Side-chain swaps in a minibinder against a DUF3562 protein

The target is a DUF3562 domain-containing protein from Mycobacteriaceae.

Target sequence: MASLSEQAAIEQVKNRLSSTYTDIPPERIQSAMRSAQTRFEHSKIRDFVPLLVERRVRADLANS

Starting minibinder sequence: SKKIAKKVIKKLEKLLKKLKKMKKKSPTKIMSEMVEQASELLDIFKFMVREEDEEAEEYAKKMDKYLKLLFKAKSAEELRNLFSEIFGVYQ

A model of the two together, with the target as the first chain:
């Protein structure tokens, strides 16, 4: 379960990605975010989840 | 001022070598994902040091704590279980 601070960090990732990839539809960014978050949903240690999510989404979006 | 992050990079390099050796002995999907995850973490810390990220040392302190736990593992099974719990590698 995502903490409030993790949820805030994830929202900041979404905002940064939206600002960076202005030519990519928001639903595409949201879908990539969801897929990356699902990969880490069972991790008990959450400290690095937003960093890992952002890296994976940037890689995903760069392939589009 | 990036002293801990550089130490963490060296420890992640050691962990990655160990995981690759384990993968050769037991080439499972989980071992492949663990190797990929360790490589991703290594790249993140290298990037933070290169870009002089102001939060690099804070993240490095947290990572160093988890790496110390991983290096205390007494078996490949224990290392695999701890890694999966810490970093969320899918089984």
């Amino acid at each position: 379960m995502a903490s409030l601070s993790e949820q805030a960090a994830i929202e900041q990732v979404k905002n940064r990605l939206s600002s960076t990839y202005t030519d990519i539809p928001p639903e595409r960014i949201q879908s990539a975010m969801r897929s990356a978050q699902t990969r880490f949903e069972h991790s008990k240690i959450r400290d690095f989840v937003p960093l890992l999510v952002e890296r994976r989404v940037r890689a995903d979006l760069a392939n589009s | 001022s990036k002293k801990i992050a550089k130490k963490v990079i060296k420890k992640l390099e050691k962990l990655l070598k160990k995981l690759k050796k384990m993968k050769k002995k037991s080439p499972t999907k989980i071992m492949s994902e663990m190797v990929e995850q360790a490589s991703e973490l290594l790249d993140i810390f290298k990037f933070m040091v290169r870009e002089e990220d102001e939060e690099a040392e804070e993240y490095a302190k947290k990572m160093d704590k988890y790496l110390k736990l991983l290096f205390k593992a007494k078996s490949a099974e224990e290392l695999r279980n701890l890694f999966s719990e810490i970093f969320g590698v899918y089984q």

All structures and binding effects here are computed estimates, and confirming them would take experiments.

1. The first mutant carries E13K and Q37T. In the starting binder, which serves as the parent, E13 on helix 1 has no stable contact with the target, while Q37 on helix 2 rests against target L52. The pair is predicted to strengthen binding. K13 also stays off the target, and T37 only grazes target R39 and R56, so the contacts do not explain the gain. Both swaps carry forward into the new parent.

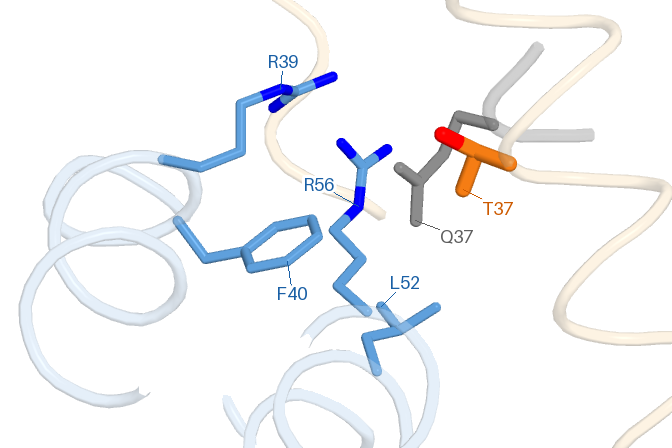
Q37T near target R39, F40, L52 and R56, with the old side chain in gray, the new one in orange and target residues in blue. Each close-up shows one of several predicted models, with close polar atoms joined by dashes; the discussion ignores those that don't recur across predictions.

2. E40R and M63R bring two arginines into the binder. E40 on helix 2 lies against target R55 and R56, forming a salt bridge with the latter, and M63 on helix 3 touches target F48. This mutant scores far below the parent and is dropped. It cannot be placed reliably on the target. Either swap could be responsible, since one sets a positive charge against arginines and the other puts a charge into a nonpolar contact.

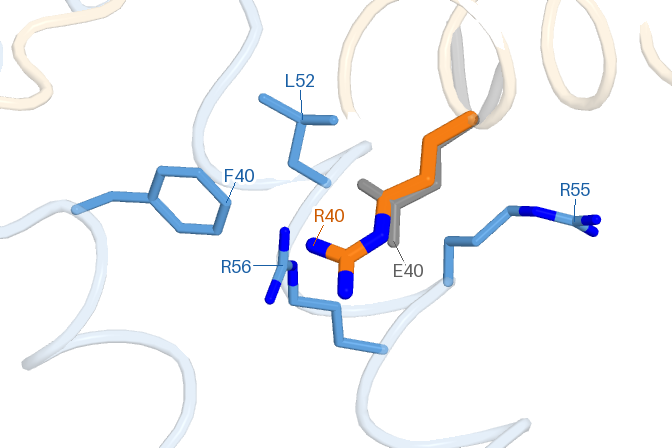
E40R laid onto the parent's pose, with target F40, L52, R55 and R56.

3. I86L moves the branch point of a helix 4 side chain that sits against target I45. The modelled interaction gets stronger, and the mutant becomes the parent. L86 keeps that contact and adds hydrogen bonds involving the backbone, one to target S43 and one from main chain to main chain with I45. Elsewhere, binder F45 meets target F48, and binder K62 and E85 form salt bridges with target D47 and K44, respectively. Leucine, less bulky near the backbone, probably lets helix 4 settle closer to this target loop.

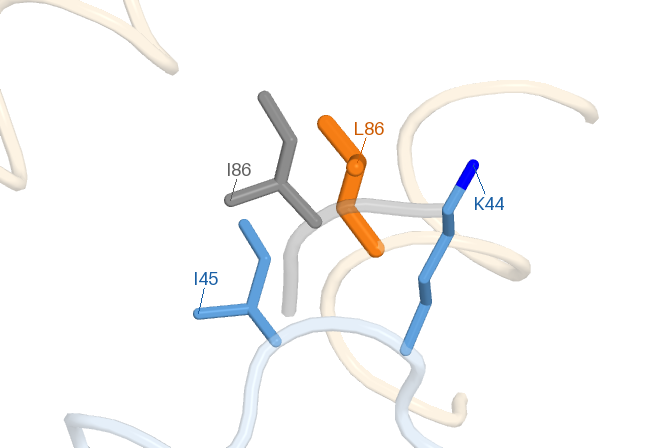
I86L beside target K44 and I45.

4. E40L is paired with Y59Q. Binder E40 touches target R55 and pairs with R56, while Y59 on helix 3 covers target F48 and L51. The result is a predicted loss, so the parent stays. L40 contacts target L52 instead of the arginines, and Q59 reaches only F48. Binder D43 stops packing against target R55, and binder K62 and Y66 lose their polar links to target D47. The missing charge and the missing ring may both contribute.

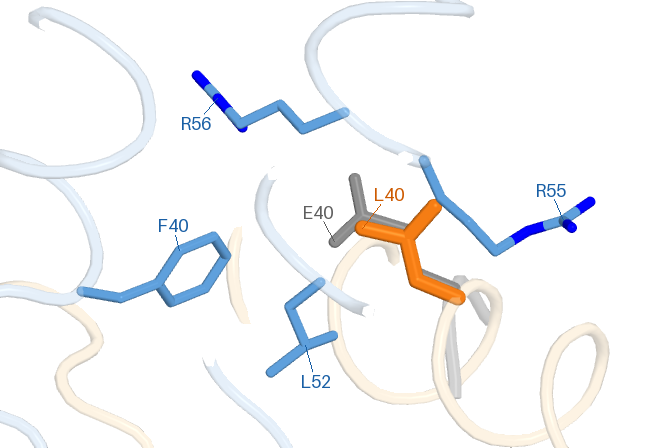
E40L among target F40, L52, R55 and R56.

5. Y90P alters the loop at the binder's C-terminus, where the tyrosine leans on target H42. The mutant scores above the parent and replaces it. P90 lies against target R39, and binder E40 regains close packing with target R56. Proline restricts the backbone, which may hold the tail in a shape suited to this edge of the site.

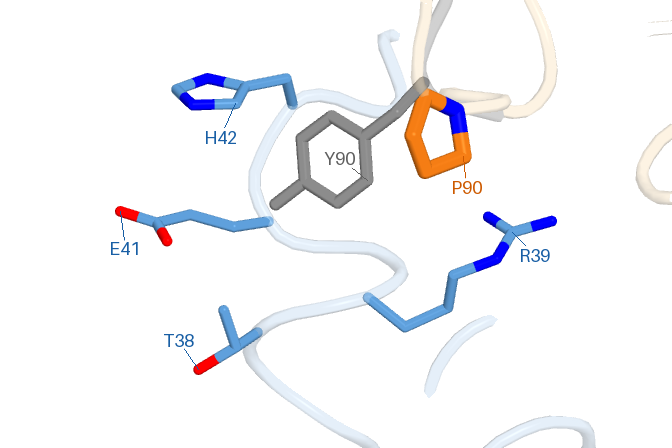
Y90P with target T38, R39, E41 and H42.

6. E85D shortens an acidic side chain on helix 4. E85 engages target K44 through packing, a salt bridge and a hydrogen bond between backbones. Predicted binding is essentially unchanged, and the swap is not kept. D85 makes all the same contacts, presumably because the flexible lysine can reach an acid of either length.

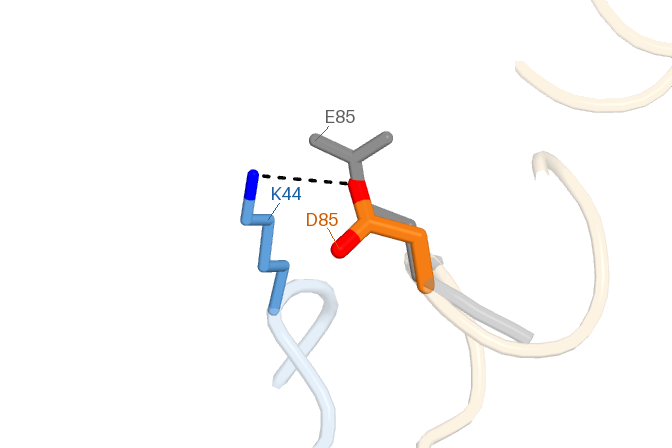
E85D next to target K44.

7. E85G removes the side chain that pairs with target K44, and P90Y restores tyrosine where proline touches target R39. Together they are predicted to weaken binding, and neither is retained. G85 keeps only the backbone hydrogen bond to K44, Y90 returns to target H42, and binder F87 picks up target I45. Undoing the proline, which helps on its own in mutant 5, is a likely cause, although glycine may also loosen helix 4.

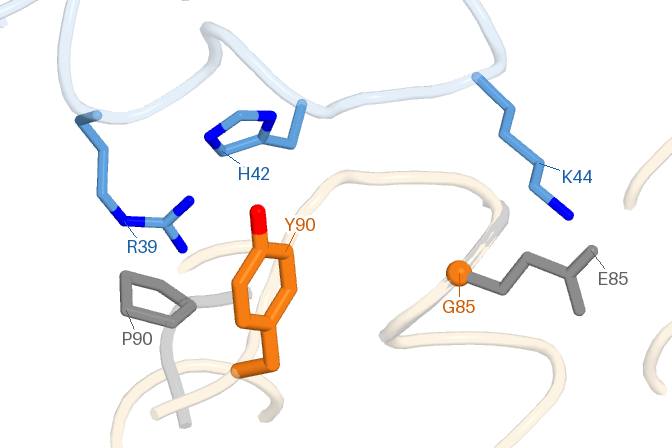
E85G and P90Y with target R39, H42 and K44.

8. L41R and F45M both fall on helix 2. In the parent, L41 nestles against target F48 and L52, and F45 also meets F48. A large predicted loss follows, leaving the parent in place. No trustworthy bound arrangement emerges. Burying arginine's charge in a hydrophobic patch seems the likelier problem, but the methionine's share cannot be separated out.

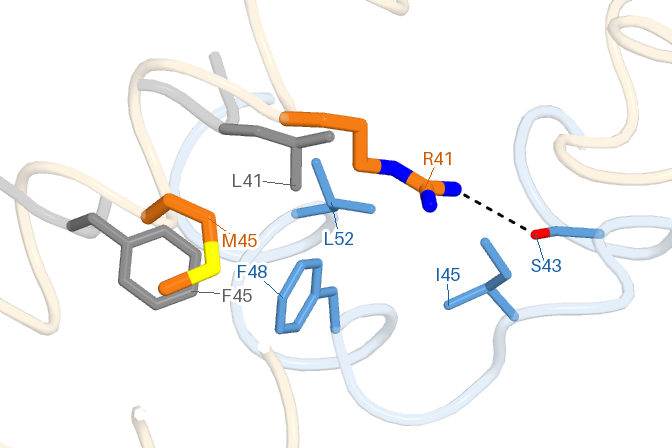
L41R and F45M with target S43, I45, F48 and L52.

9. This mutant combines E40R, F45K and Y59F. Binder E40 contacts target R55 and R56, F45 contacts target F48, and Y59 spans target F48 and L51. The modelled interaction gets much weaker, and all three swaps are discarded. The binder's position is too uncertain to assign contacts. As in mutant 2, R40 may repel the target's arginines, and K45 would add a charge beside F48. Y59F is chemically the mildest change, though its own effect is unknown.

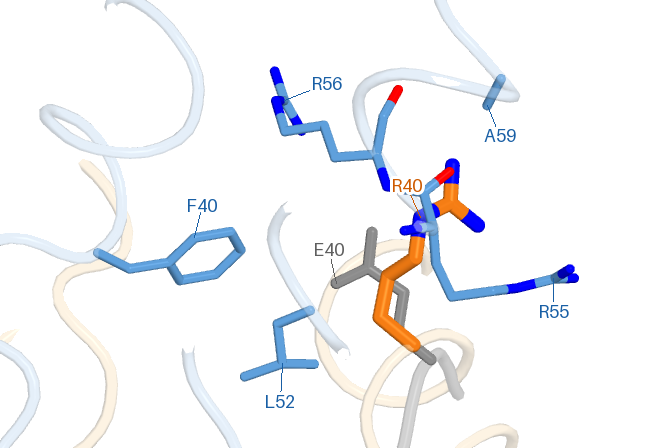
E40R with target F40, L52, R55, R56 and A59.

10. K23Y on helix 1 and F47E on helix 2 arrive together with E85D. Neither K23 nor F47 of the binder has a lasting target contact, whereas E85 pairs with target K44. The combination gives a predicted gain and becomes the parent. Y23 and E47 make no consistent contact in this model. D85 keeps the packing and salt bridge but not the backbone hydrogen bond, and binder F87 now touches target I45. E85D alone is neutral in mutant 6, which points toward the other swaps or the combination, but the contacts offer no clear cause.

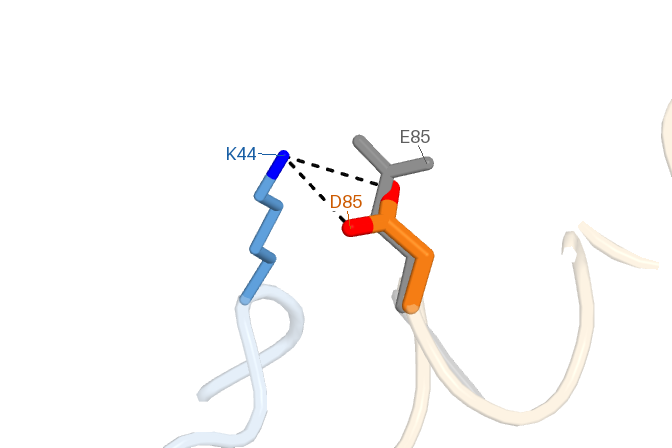
E85D and its target neighbour K44.

11. E36K and D43P on helix 2 accompany F87Y on helix 4. Binder E36 and D43 form salt bridges with target R56 and R55, respectively, and F87 rests on target I45. The mutant scores far below the parent and is set aside. Its placement on the target is unreliable. Plausible causes include a lysine facing arginine, a proline breaking the main binding helix, and a hydroxyl entering a nonpolar contact.

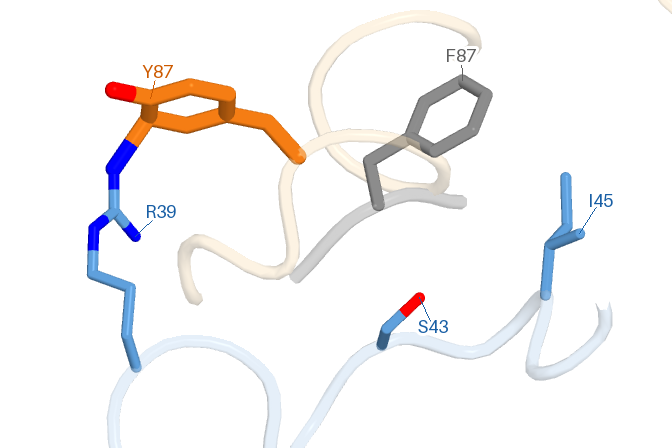
F87Y near target R39, S43 and I45.

12. K2T changes the loop at the binder's N-terminus, where the lysine has no regular partner on the target. The mutant scores level with the parent, so K2 stays. T2 is also away from the interface, which probably accounts for the lack of effect.

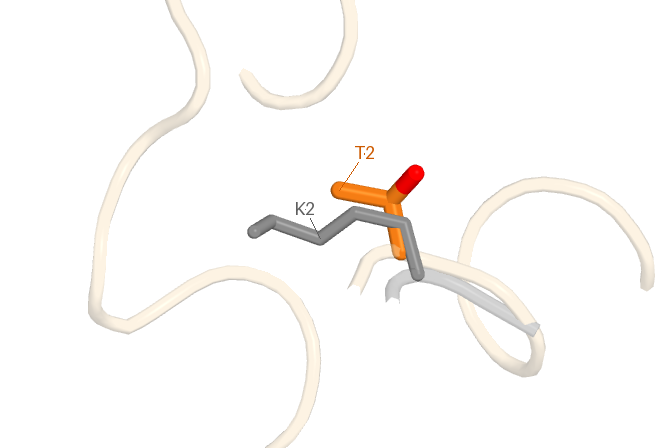
K2T, with no target residue near enough to draw.

13. D85R reverses the charge of the helix 4 residue that touches target K44 and forms a salt bridge with it. The modelled interaction holds about steady, and the parent keeps D85. R85 gives up both side-chain contacts but makes a backbone hydrogen bond with K44. The salt bridge therefore seems to be worth little, or the backbone bond makes up for it.

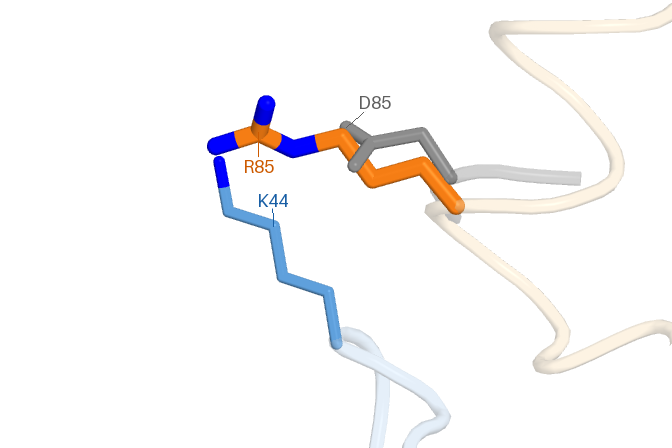
D85R alongside target K44.

14. E36N, E40Q and Y59S introduce neutral polar side chains. Binder E36 and E40 both pair with target R56, E40 also touches R55, and Y59 lies over target F48 and L51. The set is predicted to weaken binding and is not carried forward. N36 only brushes R56, Q40 packs and hydrogen bonds with R55, and S59 hardly reaches F48. Binder V89 gains a contact with target R39. Losing both acids at R56, losing the aromatic cover, or the two together could explain the drop.

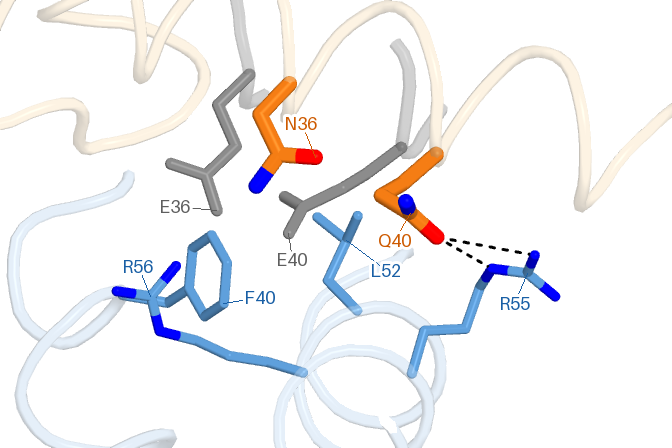
E40Q and E36N with target F40, L52, R55 and R56.

15. L19F on helix 1 comes with E36L on helix 2. Binder L19 has no persistent target contact, and E36 forms a salt bridge with target R56. The modelled interaction gets stronger, so both swaps join the parent. F19 remains off the interface, while L36 lies along R56. Binder E33 now packs against target R39, and binder Y66 leaves target F48. Leucine may suit the nonpolar stem of R56 while E40 still answers its charge, though F19 could also help within the binder's fold.

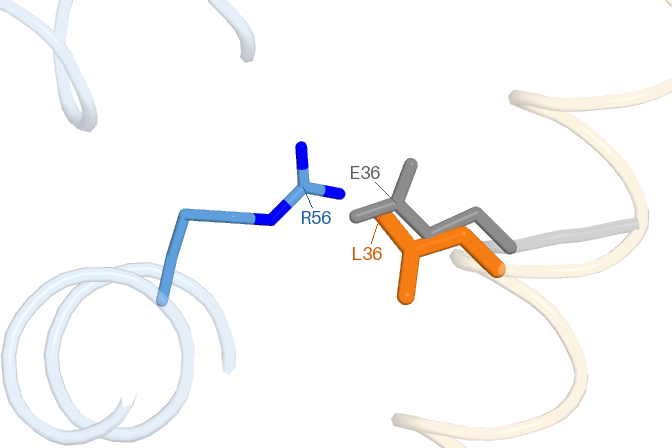
E36L beside target R56.

16. The swaps here are E33F and F87Q. Binder E33, on helix 2, forms salt bridges with target R39 and R56, and F87 touches target I45 and has a backbone hydrogen bond to R39. The predicted loss is large, and the parent stands. F33 lies against target R39 and F40, Q87 loses steady contact, and the binder shifts. Binder Y66 gains links to target D47 and F48, but binder L36 leaves target R56, and binder T37 and L86 lose hydrogen bonds to target R39 and S43. The swaps may together remove anchors that position helices 2 and 4.

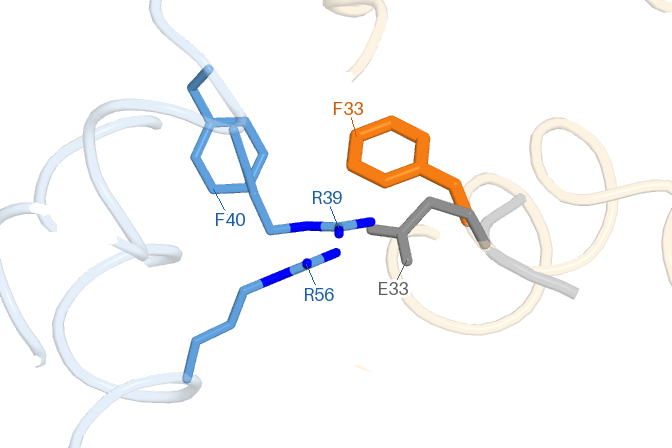
E33F with target R39, F40 and R56.

17. E33D and D43Y both sit on helix 2. Binder E33 bridges target R39 and R56, while D43 in this parent only skims target R55. There is no clear predicted gain or loss, and neither swap is adopted. D33 retains just the salt bridge to R39. Y43 lies against R55 and hydrogen bonds to it, but a salt bridge that binder E47 makes with R55 in the parent disappears. The new and lost contacts may roughly cancel.

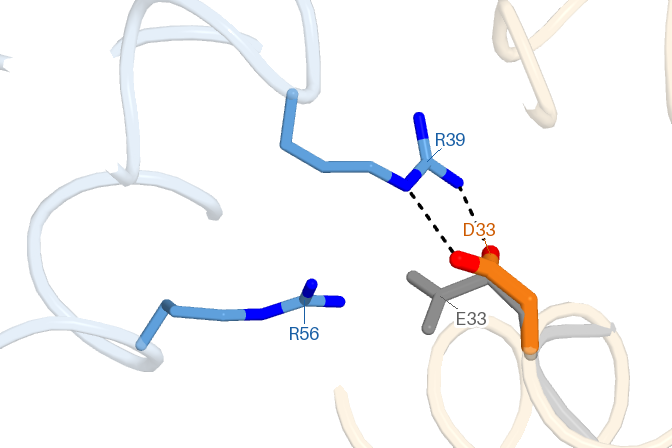
E33D near target R39 and R56.

18. L41V shortens the helix 2 side chain that fits against target F48 and L52. The mutant scores below the parent, which keeps its leucine. V41 loses F48 and scarcely meets L52, suggesting that valine is too short to fill this space.

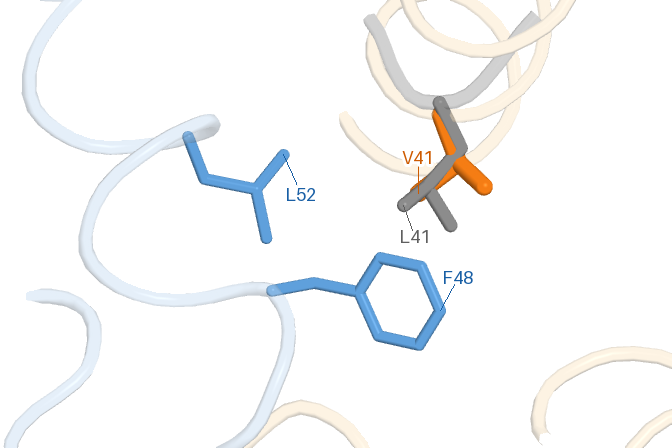
L41V facing target F48 and L52.

19. L41F puts an aromatic ring in place of the same leucine, against target F48 and L52. The swap is predicted to weaken binding and is left out. F41 still touches both residues, so lost contacts do not account for the result. Taken with valine, it suggests that the site prefers leucine's size and shape, and that hydrophobicity alone is not enough.

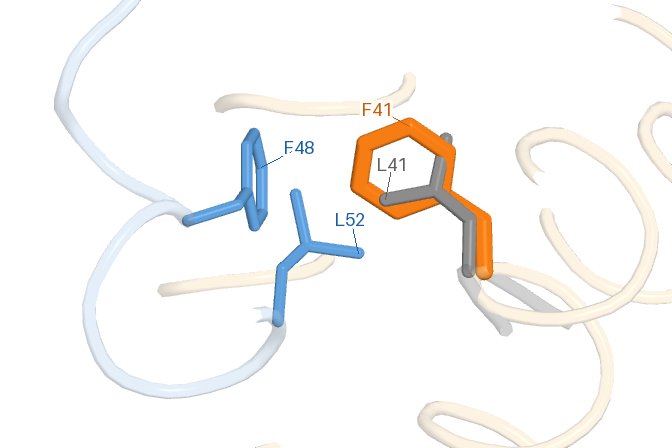
L41F facing target F48 and L52.

The best design overall is mutant 15, which scores far above the start and has a confidently predicted interface. It carries E13K, L19F, K23Y, E36L, Q37T, F47E, E85D, I86L and Y90P.

Final sequence: SKKIAKKVIKKLKKLLKKFKKMYKKSPTKIMSEMVLTASELLDIFKEMVREEDEEAEEYAKKMDKYLKLLFKAKSAEELRNLFSDLFGVPQ

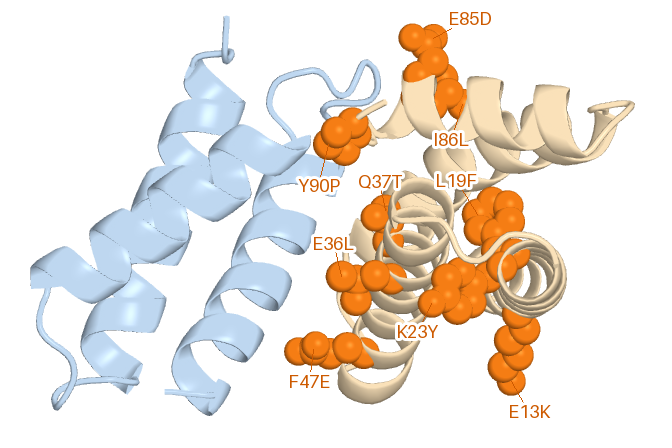
The final complex, with the target in pale blue, the binder in pale orange and side chains that differ from the start as orange spheres.

The predictions favor a hydrophobic centre over target I45, F48, L51 and L52, supplied by binder L41, I44, F45, Y59, M63, Y66, L86 and F87. Single swaps give the clearest preferences: leucine over valine or phenylalanine at 41, leucine over isoleucine at 86, where the binder also hydrogen bonds to the target loop from S43 to I45, and proline over tyrosine at 90, beside target R39.

Around that centre, the models favor complementary charges: binder E33, E40 and E47 face target R39, R55 and R56, and binder K62 faces target D47. Not every salt bridge appears necessary, since binder position 85 accepts glutamate, aspartate or arginine, and the best design has leucine at 36.

Most of what to avoid comes from combined swaps, so individual blame is uncertain. The predictions disfavor mutants that place positive charges at binder positions 36 or 40, put charges into the centre at 41, 45 or 63, or insert proline into helix 2. They also disfavor those that remove the acid at 33 or 40 while trading the ring at 87 or 59 for a smaller polar side chain.